Design review of a nanobody against a DUF1858 domain-containing protein

The target is a DUF1858 domain-containing protein, and the sequence used here may be only one domain of it. DUF marks a domain family catalogued without an assigned function.

Target sequence: MIKITSETKLSDILKEYPWLKDELVKISPKFKMLKTPIAKVMMRKVDISKMSKISEIDVNTIITKLNELIESHNNEN

The binder is a nanobody of 122 residues, a single antibody domain that reaches its target mainly through three loops, CDR1, CDR2 and CDR3.

Starting binder sequence: QVQLVESGGGLVQPGGSLRLSCAASGFTSDPLRVGWYRQAPGKQRELVARFLIAGLIDYADSVKGRFTISGDNAKNTVYLQMNSLKPEDTAVYYCNALVFSPRNPNELEDYWGQGTQVTVSS

Computed backbone of the complex, before any changes:
Amino acid sequence: MIKITSETKLSDILKEYPWLKDELVKISPKFKMLKTPIAKVMMRKVDISKMSKISEIDVNTIITKLNELIESHNNEN
Amino acid sequence: QVQLVESGGGLVQPGGSLRLSCAASGFTSDPLRVGWYRQAPGKQRELVARFLIAGLIDYADSVKGRFTISGDNAKNTVYLQMNSLKPEDTAVYYCNALVFSPRNPNELEDYWGQGTQVTVSS
């Protein structure tokens, strides 16, 4: 389980937890962008702090929700 | 030099329509997000409508069904069609774009236009 901070890249998170894209879309349609080909290029440049600025959702909310999803997924499997 | 120039504001009666334009110039890469915010007197600036990367569109709840954002990539222009205008839509409307910095490629830069006044009054 990787430690997610404001400097953690989206590409590293999604490499470790590839199922996470589908779960994020359930939370908000805004995350549908992660399923597009153009997002693959952007994910190598975007960390959590940048995702926060793009979406205007604060860093702590993003990190907390990501950790909740990972913990919930691990309990199901 | 990066510029965003808004136009199309004005005075309109309740129930009327306006179309705002934001002409962009000087950008070296596609925006990560681009769209419209507004600020009424004594209030904080708030989201109206924006494109996120990959064409996702985000609207404030207060404007859903009444406002439509669109774009013309050939003209580097973003539009806001505002229908069924209400007095509470009165504000200065700003165009905003967020891009990766050409000077510091891992950093984001925020660009704002000067604003265009929209007044909805009988």

Residues are numbered sequentially along each chain, not by an antibody scheme. The site on the target is mostly helical. It mixes oily side chains (Leu10, Met33, Ile38, Ala39, Met42, Met43, Met51, Ile54) with lysines (Lys30, Lys45, Lys50, Lys53), and adds Ser55 and the loop residues Thr36, Val46 and Glu56. A binder there has to satisfy both grease and positive charge.

Structures and binding effects alike were computed with a model, not measured, so whether any of these designs really binds is unknown. The starting binder was the first baseline. The model did not place it reliably on the target, so its contacts could not be read.

1. Evaluated Ala54 to Pro, in CDR2. This variant was predicted to bind about as strongly as the baseline, which stayed unchanged. Neither version was placed reliably, so no contact explains the result. Proline is also small and nonpolar but stiffens the backbone, and the prediction registered no clear benefit or cost from that.

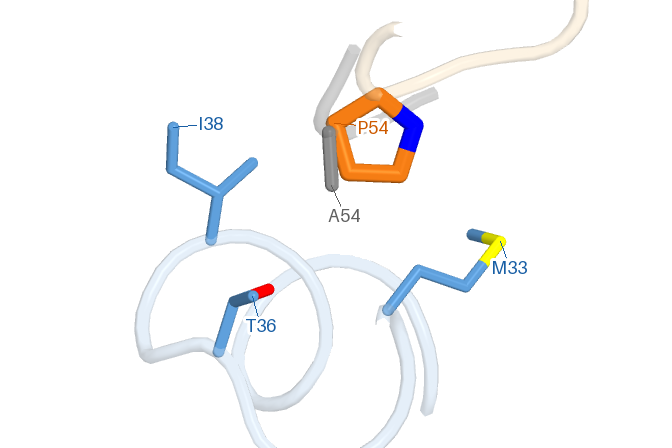
Ala54 to Pro, with the old side chain in gray, the new one in orange and target residues Met33, Thr36 and Ile38 in blue. In every panel, a dashed line is a polar contact in that particular model; the discussion ignores those that don't recur across predictions.

2. Judged against the baseline, Leu32 to Ser, in CDR1, was predicted to confer diminished binding to the target. The baseline kept Leu32. The contacts were again unreadable, but the substitution swapped an oily side chain for a small polar one. Lost hydrophobic surface is a plausible reason at a site this rich in methionine.

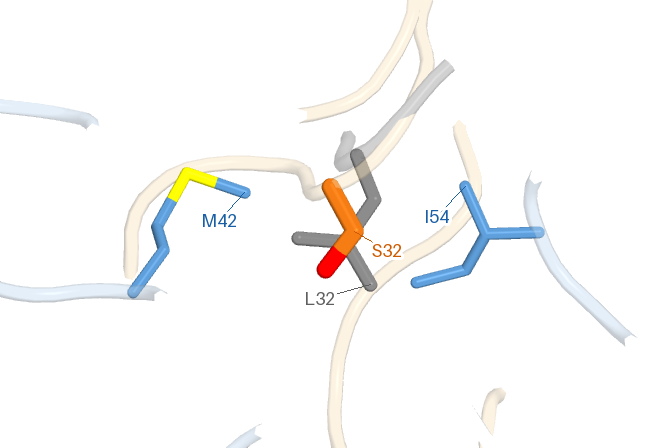
Leu32 to Ser, drawn with target residues Met42 and Ile54.

3. Predicted affinity class for Leu56 to Val, in CDR2: essentially unaltered. The baseline was not replaced. Valine is slightly smaller than leucine and just as nonpolar, so a small effect is unsurprising, though without a dependable pose the contacts could not confirm it.

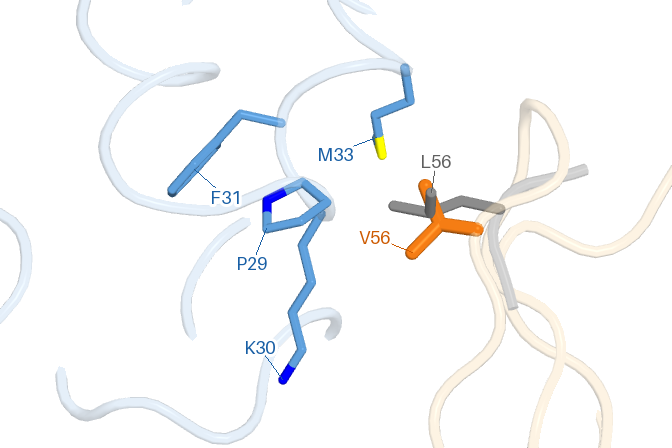
Leu56 to Val, drawn with target residues Pro29, Lys30, Phe31 and Met33.

4. When Leu52 to Ile was put into CDR2 of the binder, predicted affinity for the target held at about the same level. Leu52 stayed in the baseline. The two side chains have the same atoms in a different branching pattern, which probably explains the small effect. Neither binder had a pose firm enough to show what residue 52 touched.

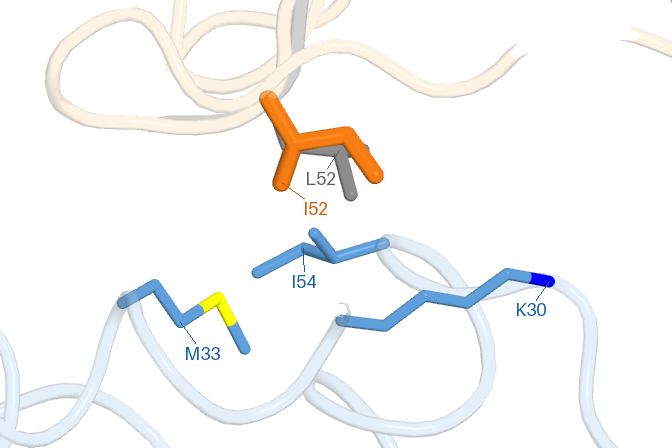
Leu52 to Ile, drawn with target residues Lys30, Met33 and Ile54.

5. With Arg33 to Leu, in CDR1, the binder was predicted to hold the target less tightly. Arg33 was retained. The substitution removed a positive charge and left a purely oily side chain. That loss of charge may be the reason, but no trustworthy contacts were available before or after to show which partner was missed.

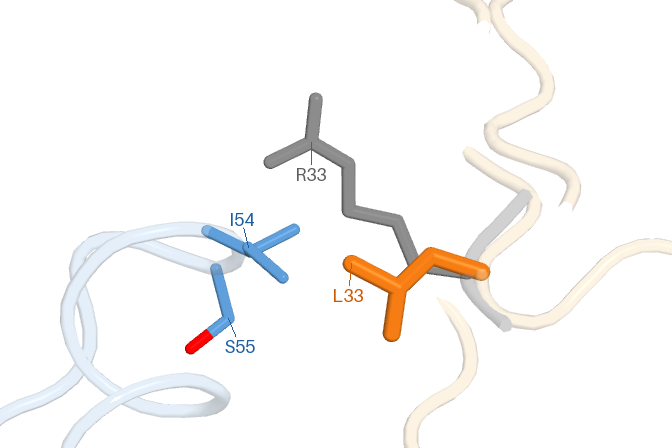
Arg33 to Leu, with the old binder laid onto the new pose and target residues Ile54 and Ser55 drawn.

6. Evaluated Leu56 to Gly, in CDR2. This variant was predicted to bind about as strongly as the baseline, which again stayed as it was. Glycine has no side chain beyond a hydrogen, so Leu56 probably contributed little in the starting binder. The uncertain pose left that as an inference.

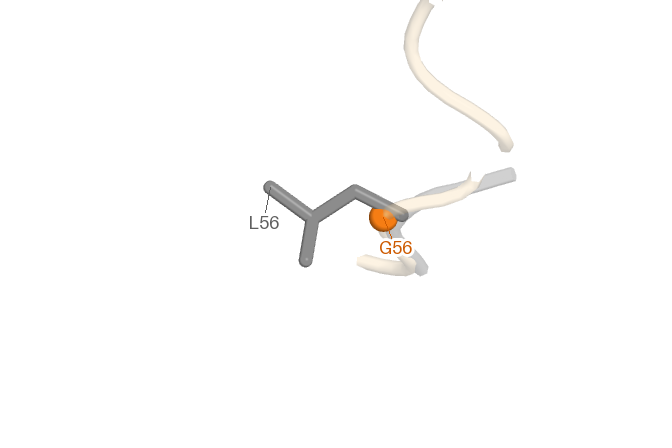
Leu56 to Gly, with the old binder laid onto the new pose; no target residue is close enough to be drawn.

7. Judged against the baseline, Ile53 to Phe and Leu56 to Gly in CDR2, with Asn106 to Asp in CDR3, were together predicted to confer improved binding. All three were carried forward. The model now gave a readable pose: Phe53 lay against Met42, Gly56 came lightly near Lys30, and the backbone of Asp106 hydrogen-bonded to Lys50. Glycine at 56 had made little difference alone, so the gain probably needed one or both of the others, perhaps the broad ring of Phe53 on methionine. The set does not separate them.

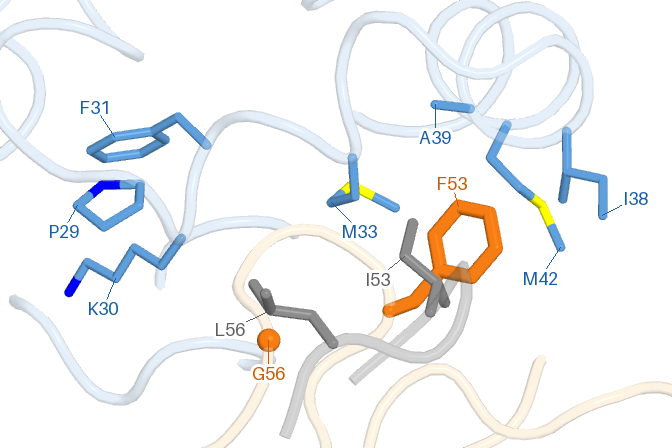
Ile53 to Phe and Leu56 to Gly, drawn with target residues Pro29, Lys30, Phe31, Met33, Ile38, Ala39 and Met42.

8. Predicted affinity class for Leu52 to Val in CDR2 with Leu98 to Ile and Leu108 to Tyr in CDR3: compromised. None was kept. In the baseline, Leu52 lightly met Ile54, Leu98 rested on Lys53 and Ile54, and Leu108 covered Lys50 and Lys53. With all three changed, the model lost its reliable placement. Altered size and shape at several leucines may have upset the fit, but the result cannot be assigned to any one of them.

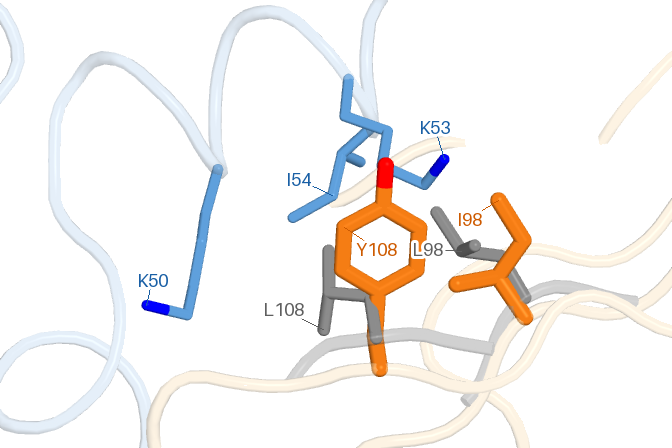
Leu98 to Ile and Leu108 to Tyr, with the variant laid onto the earlier design's pose and target residues Lys50, Lys53 and Ile54 drawn.

9. When Arg33 to Asp in CDR1, Gly55 to Ala in CDR2 and Asp110 to Asn in CDR3 were put into the binder, predicted affinity for the target fell. The baseline was unchanged. There, the Arg33 side chain hydrogen-bonded to the backbone of Lys53 and Ile54 and formed a salt bridge with Glu56. Asp110 formed another with Lys53, while Gly55 only grazed Lys30 and Met33. The variant had no dependable pose. Aspartate at 33 would face Glu56 with like charge, and asparagine cannot form a salt bridge, so lost charge pairing is a likely cause. The three effects remain unseparated.

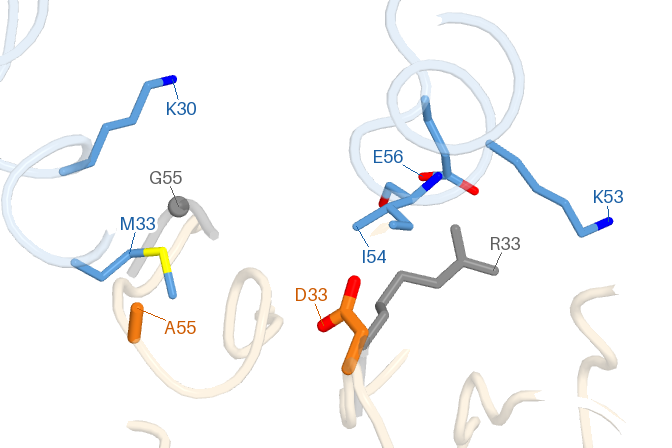
Arg33 to Asp and Gly55 to Ala, with the variant laid onto the earlier design's pose and target residues Lys30, Met33, Lys53, Ile54 and Glu56 drawn.

10. With Leu32 to Lys, in CDR1, the binder was predicted to hold the target less tightly. Leu32 remained. In the baseline it sat against Met42 and Ile54, two oily target residues. The lysine variant lost the reliable pose, so its new contacts are unknown. A charged side chain is probably a poor match for that greasy pair.

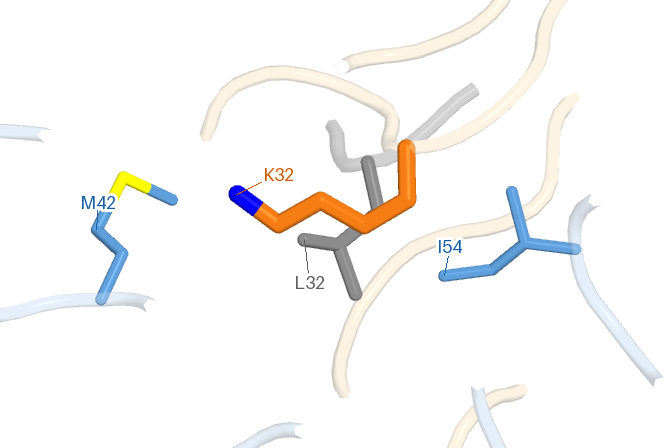
Leu32 to Lys, drawn with target residues Met42 and Ile54.

11. Evaluated Leu32 to Ile in CDR1, Ala54 to Gly in CDR2 and Phe100 to Ile in CDR3. This variant was predicted to bind more weakly than the baseline, and none of the three was kept. Leu32 had covered Met42 and Ile54, and Phe100 had lain against Lys45 and Lys50. Ala54 had made slight contact with Lys30, Phe31, Met33, Leu34 and Met51. No firm pose survived. Losing the aromatic ring at 100 may have mattered, since such rings suit lysine, but the set does not isolate it.

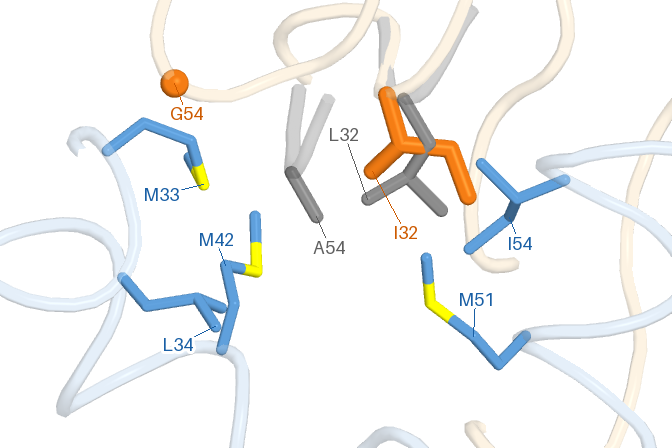
Leu32 to Ile and Ala54 to Gly, with the variant laid onto the earlier design's pose and target residues Met33, Leu34, Met42, Met51 and Ile54 drawn.

12. Judged against the baseline, Asp30 to Pro, in CDR1, was predicted to confer improved binding to the target. Pro30 was carried forward. Asp30 had no lasting contact with the target, whereas Pro30 lightly touched Met42. Replacing a charged side chain with a nonpolar one beside methionine is a reasonable explanation, although the new contact was small.

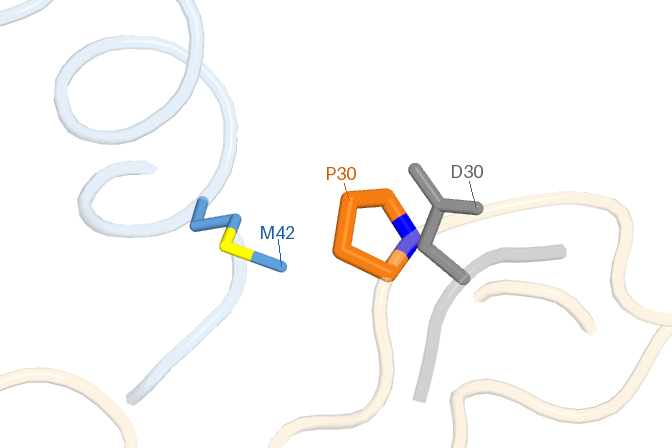
Asp30 to Pro, drawn with target residue Met42.

13. Predicted affinity class for Leu32 to Lys, now in the baseline carrying Pro30: strongly compromised. Leu32 stayed. It had again rested on Met42 and Ile54, and the lysine variant again had no reliable placement. The same mismatch between charge and an oily surface probably applies, with a larger predicted penalty than in the earlier background.

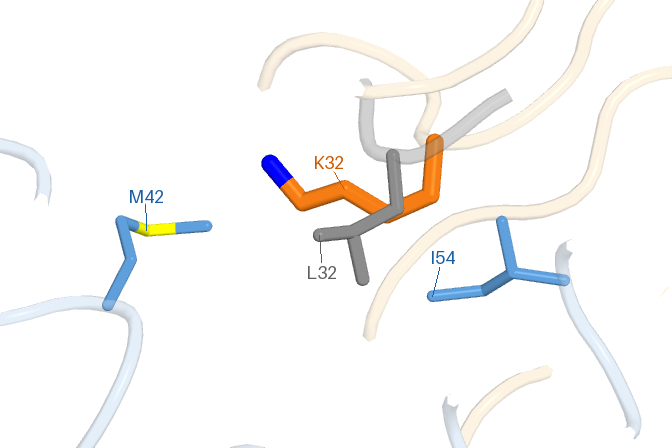
Leu32 to Lys in the Pro30 background, drawn with target residues Met42 and Ile54.

14. When Gly55 to Thr was put into CDR2, predicted affinity for the target rose by a large margin. Thr55 was carried forward. Gly55 had made a backbone hydrogen bond to Lys30. That bond was gone, and Thr55 only skimmed Met33 and Thr36. Elsewhere, Pro30 now lay against Met42, Phe53 against Ile54 and Ala54 against Ile38, while Leu52 lost Ile54 and Phe53 lost Ala39. Threonine's own contacts look too slight for so large a gain, which may owe more to the resettled neighbors.

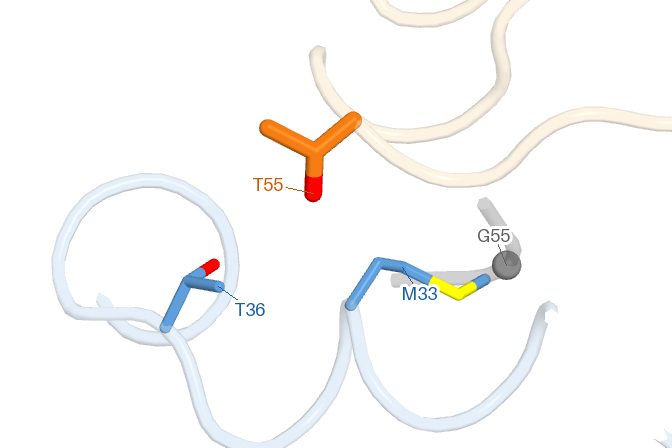
Gly55 to Thr, with the old binder laid onto the new pose and target residues Met33 and Thr36 drawn.

15. With Ala54 to Leu, in CDR2, the binder was predicted to hold the target far less tightly. Ala54 was kept. It had fitted against Ile38, but Leu54 turned to Leu34 and Met51 instead. Leu52 gained Ile54, Phe53 gained Ala39 and Phe100 gained Val46. In exchange, Phe53 lost Met51 and Ile54, and the salt bridge between Asp58 and Lys30 disappeared. The larger side chain probably displaced its neighbors, so extra oily surface did not translate into a better prediction.

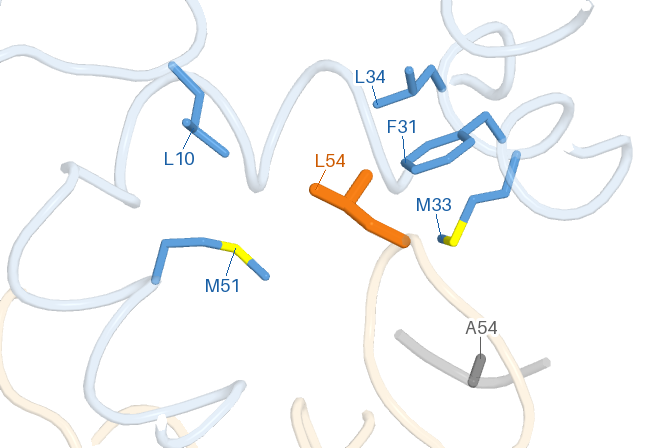
Ala54 to Leu, with the old binder laid onto the new pose and target residues Leu10, Phe31, Met33, Leu34 and Met51 drawn.

16. Evaluated Leu32 to Lys in the baseline carrying Thr55. This variant was predicted to bind more weakly, and Leu32 stayed. This time the pose was readable. Lys32 still lay along Met42 and Ile54, and its side chain hydrogen-bonded to the backbone of Met42. Phe53 gained Met43, Phe100 gained Val46, and the backbone of Leu108 gained a hydrogen bond to Lys53, but Ala54 lost Ile38. The likely cost is placing a charge against oily residues, which the added contacts did not offset.

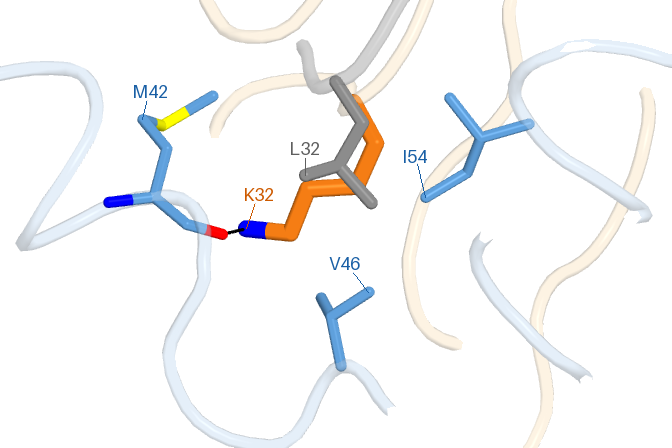
Leu32 to Lys in the Thr55 background, drawn with target residues Met42, Val46 and Ile54.

17. Judged against the baseline, Gly56 to Asp, in CDR2, was predicted to confer greatly diminished binding. Gly56 was retained. Glycine had only brushed Lys30 and Met33, while Asp56 settled against Lys30. Arg33 also moved against Glu56. However, the salt bridge from Asp58 to Lys30 was lost, as were Pro30's contact with Met42 and Ala54's with Ile38. The new acid may have competed with Asp58 for the same lysine.

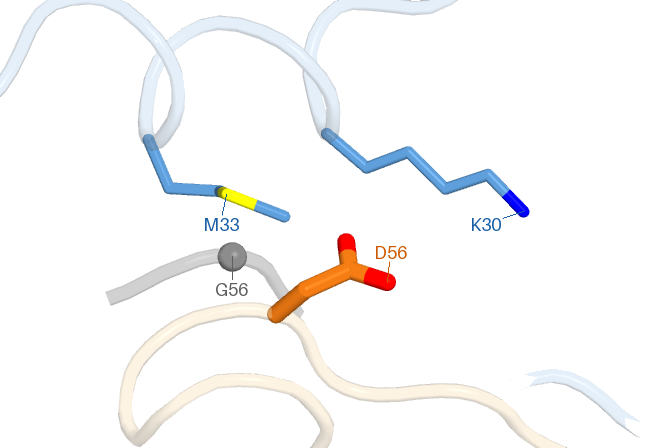
Gly56 to Asp, drawn with target residues Lys30 and Met33.

18. Predicted affinity class for Ala54 to Leu and Thr55 to Gly in CDR2 with Arg103 to Leu in CDR3: strongly compromised. None was adopted. Leu54 left Ile38 for Met33, Leu34 and Met51, and Gly55 merely neared Lys30. Residue 103 had no lasting target contact either way. Leu52 gained Ile54, Phe100 gained Val46, and the backbone of Pro105 hydrogen-bonded to Lys45. Phe53 lost Ile54, and Tyr37, a framework residue, lost both its hydrogen bond and its packing with Glu56. Bulk at 54 is a likely contributor, since leucine there was also unfavorable alone, but the shares are unresolved.

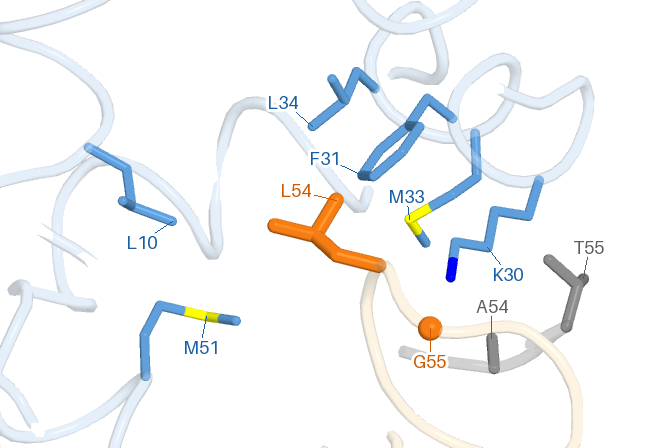
Ala54 to Leu and Thr55 to Gly, with the old binder laid onto the new pose and target residues Leu10, Lys30, Phe31, Met33, Leu34 and Met51 drawn.

19. When Leu52 to Val was put into CDR2, predicted affinity for the target fell by a large margin. The baseline kept Leu52. Leucine had lightly touched Met33 and Ile54, while Val52 pressed against Ile54 and Ser55. Phe53 gained Ala39 and Met43 but lost Met51, Ala54 gained Met51, and Tyr37 lost its contacts with Glu56. The shorter side chain may have let the surroundings shift, costing that polar contact. Its own packing does not explain the drop.

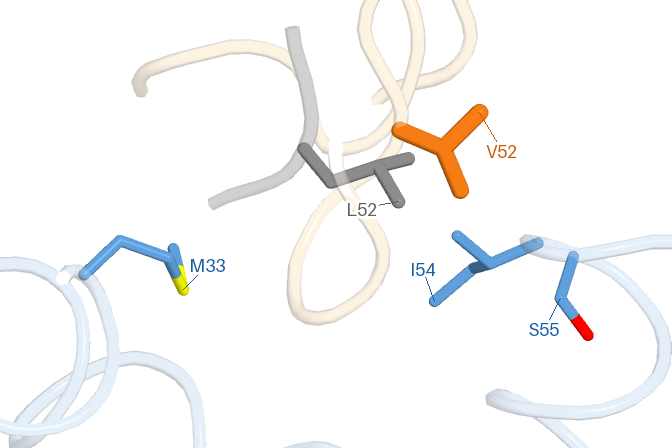
Leu52 to Val, drawn with target residues Met33, Ile54 and Ser55.

The best predicted design overall was the Thr55 variant, which also carried Pro30, Phe53, Gly56 and Asp106. It ranked far above the starting binder in the predictions.

Best predicted binder sequence: QVQLVESGGGLVQPGGSLRLSCAASGFTSPPLRVGWYRQAPGKQRELVARFLFATGIDYADSVKGRFTISGDNAKNTVYLQMNSLKPEDTAVYYCNALVFSPRNPDELEDYWGQGTQVTVSS

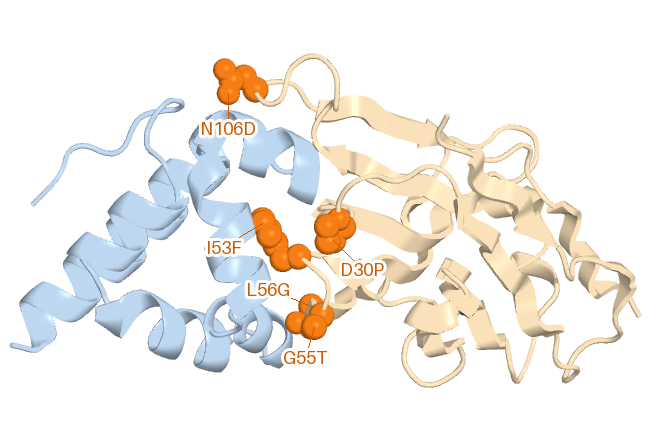
The whole complex, with the target in pale blue, the binder in pale orange and the side chains that differ from the starting binder as orange spheres.

The predictions favor a binder that fills the oily part of this site with closely fitted side chains and surrounds it with matched charges. Position 53 carries much of the modelled hydrophobic contact: Phe53 reaches Met33, Met42, Met51 and Ile54, although its benefit was never isolated. Position 32 favors leucine against Met42 and Ile54. Lysine was unfavorable in three backgrounds and serine in one, while isoleucine was tested only alongside other changes. Proline at 30 suits the nearby Met42 and Ile38 better than aspartate did.

The rest of CDR2 calls for restraint. Position 54 favors a small residue such as alanine, because leucine disturbed the neighboring contacts. Threonine at 55 was strongly favored over glycine, for reasons its own contacts only partly show. Position 56 is best left as glycine in the improved background, with aspartate avoided. Leucine at 52 is preferable to valine there; isoleucine looked neutral, but only in the poorly placed starting binder.

For charge, the predictions favor keeping Arg33, which pairs with Glu56 and bonds to the backbone of Lys53 and Ile54. Arg50 and Tyr37 also engage Glu56, and Asp58 pairs with Lys30, though none of these three was varied directly. In CDR3, Leu98, Phe100 and Leu108 lie along the lysines at 45, 50 and 53, with Leu98 also meeting Ile54. They are sensible to retain, but were changed only in combinations. The backbone bond from Asp106 to Lys50 is worth preserving, with its separate value still unknown. Above all, avoid placing charge against the Met42 and Ile54 patch, adding bulk at 54, or putting a second acid where it may disturb the pairing of Asp58 with Lys30.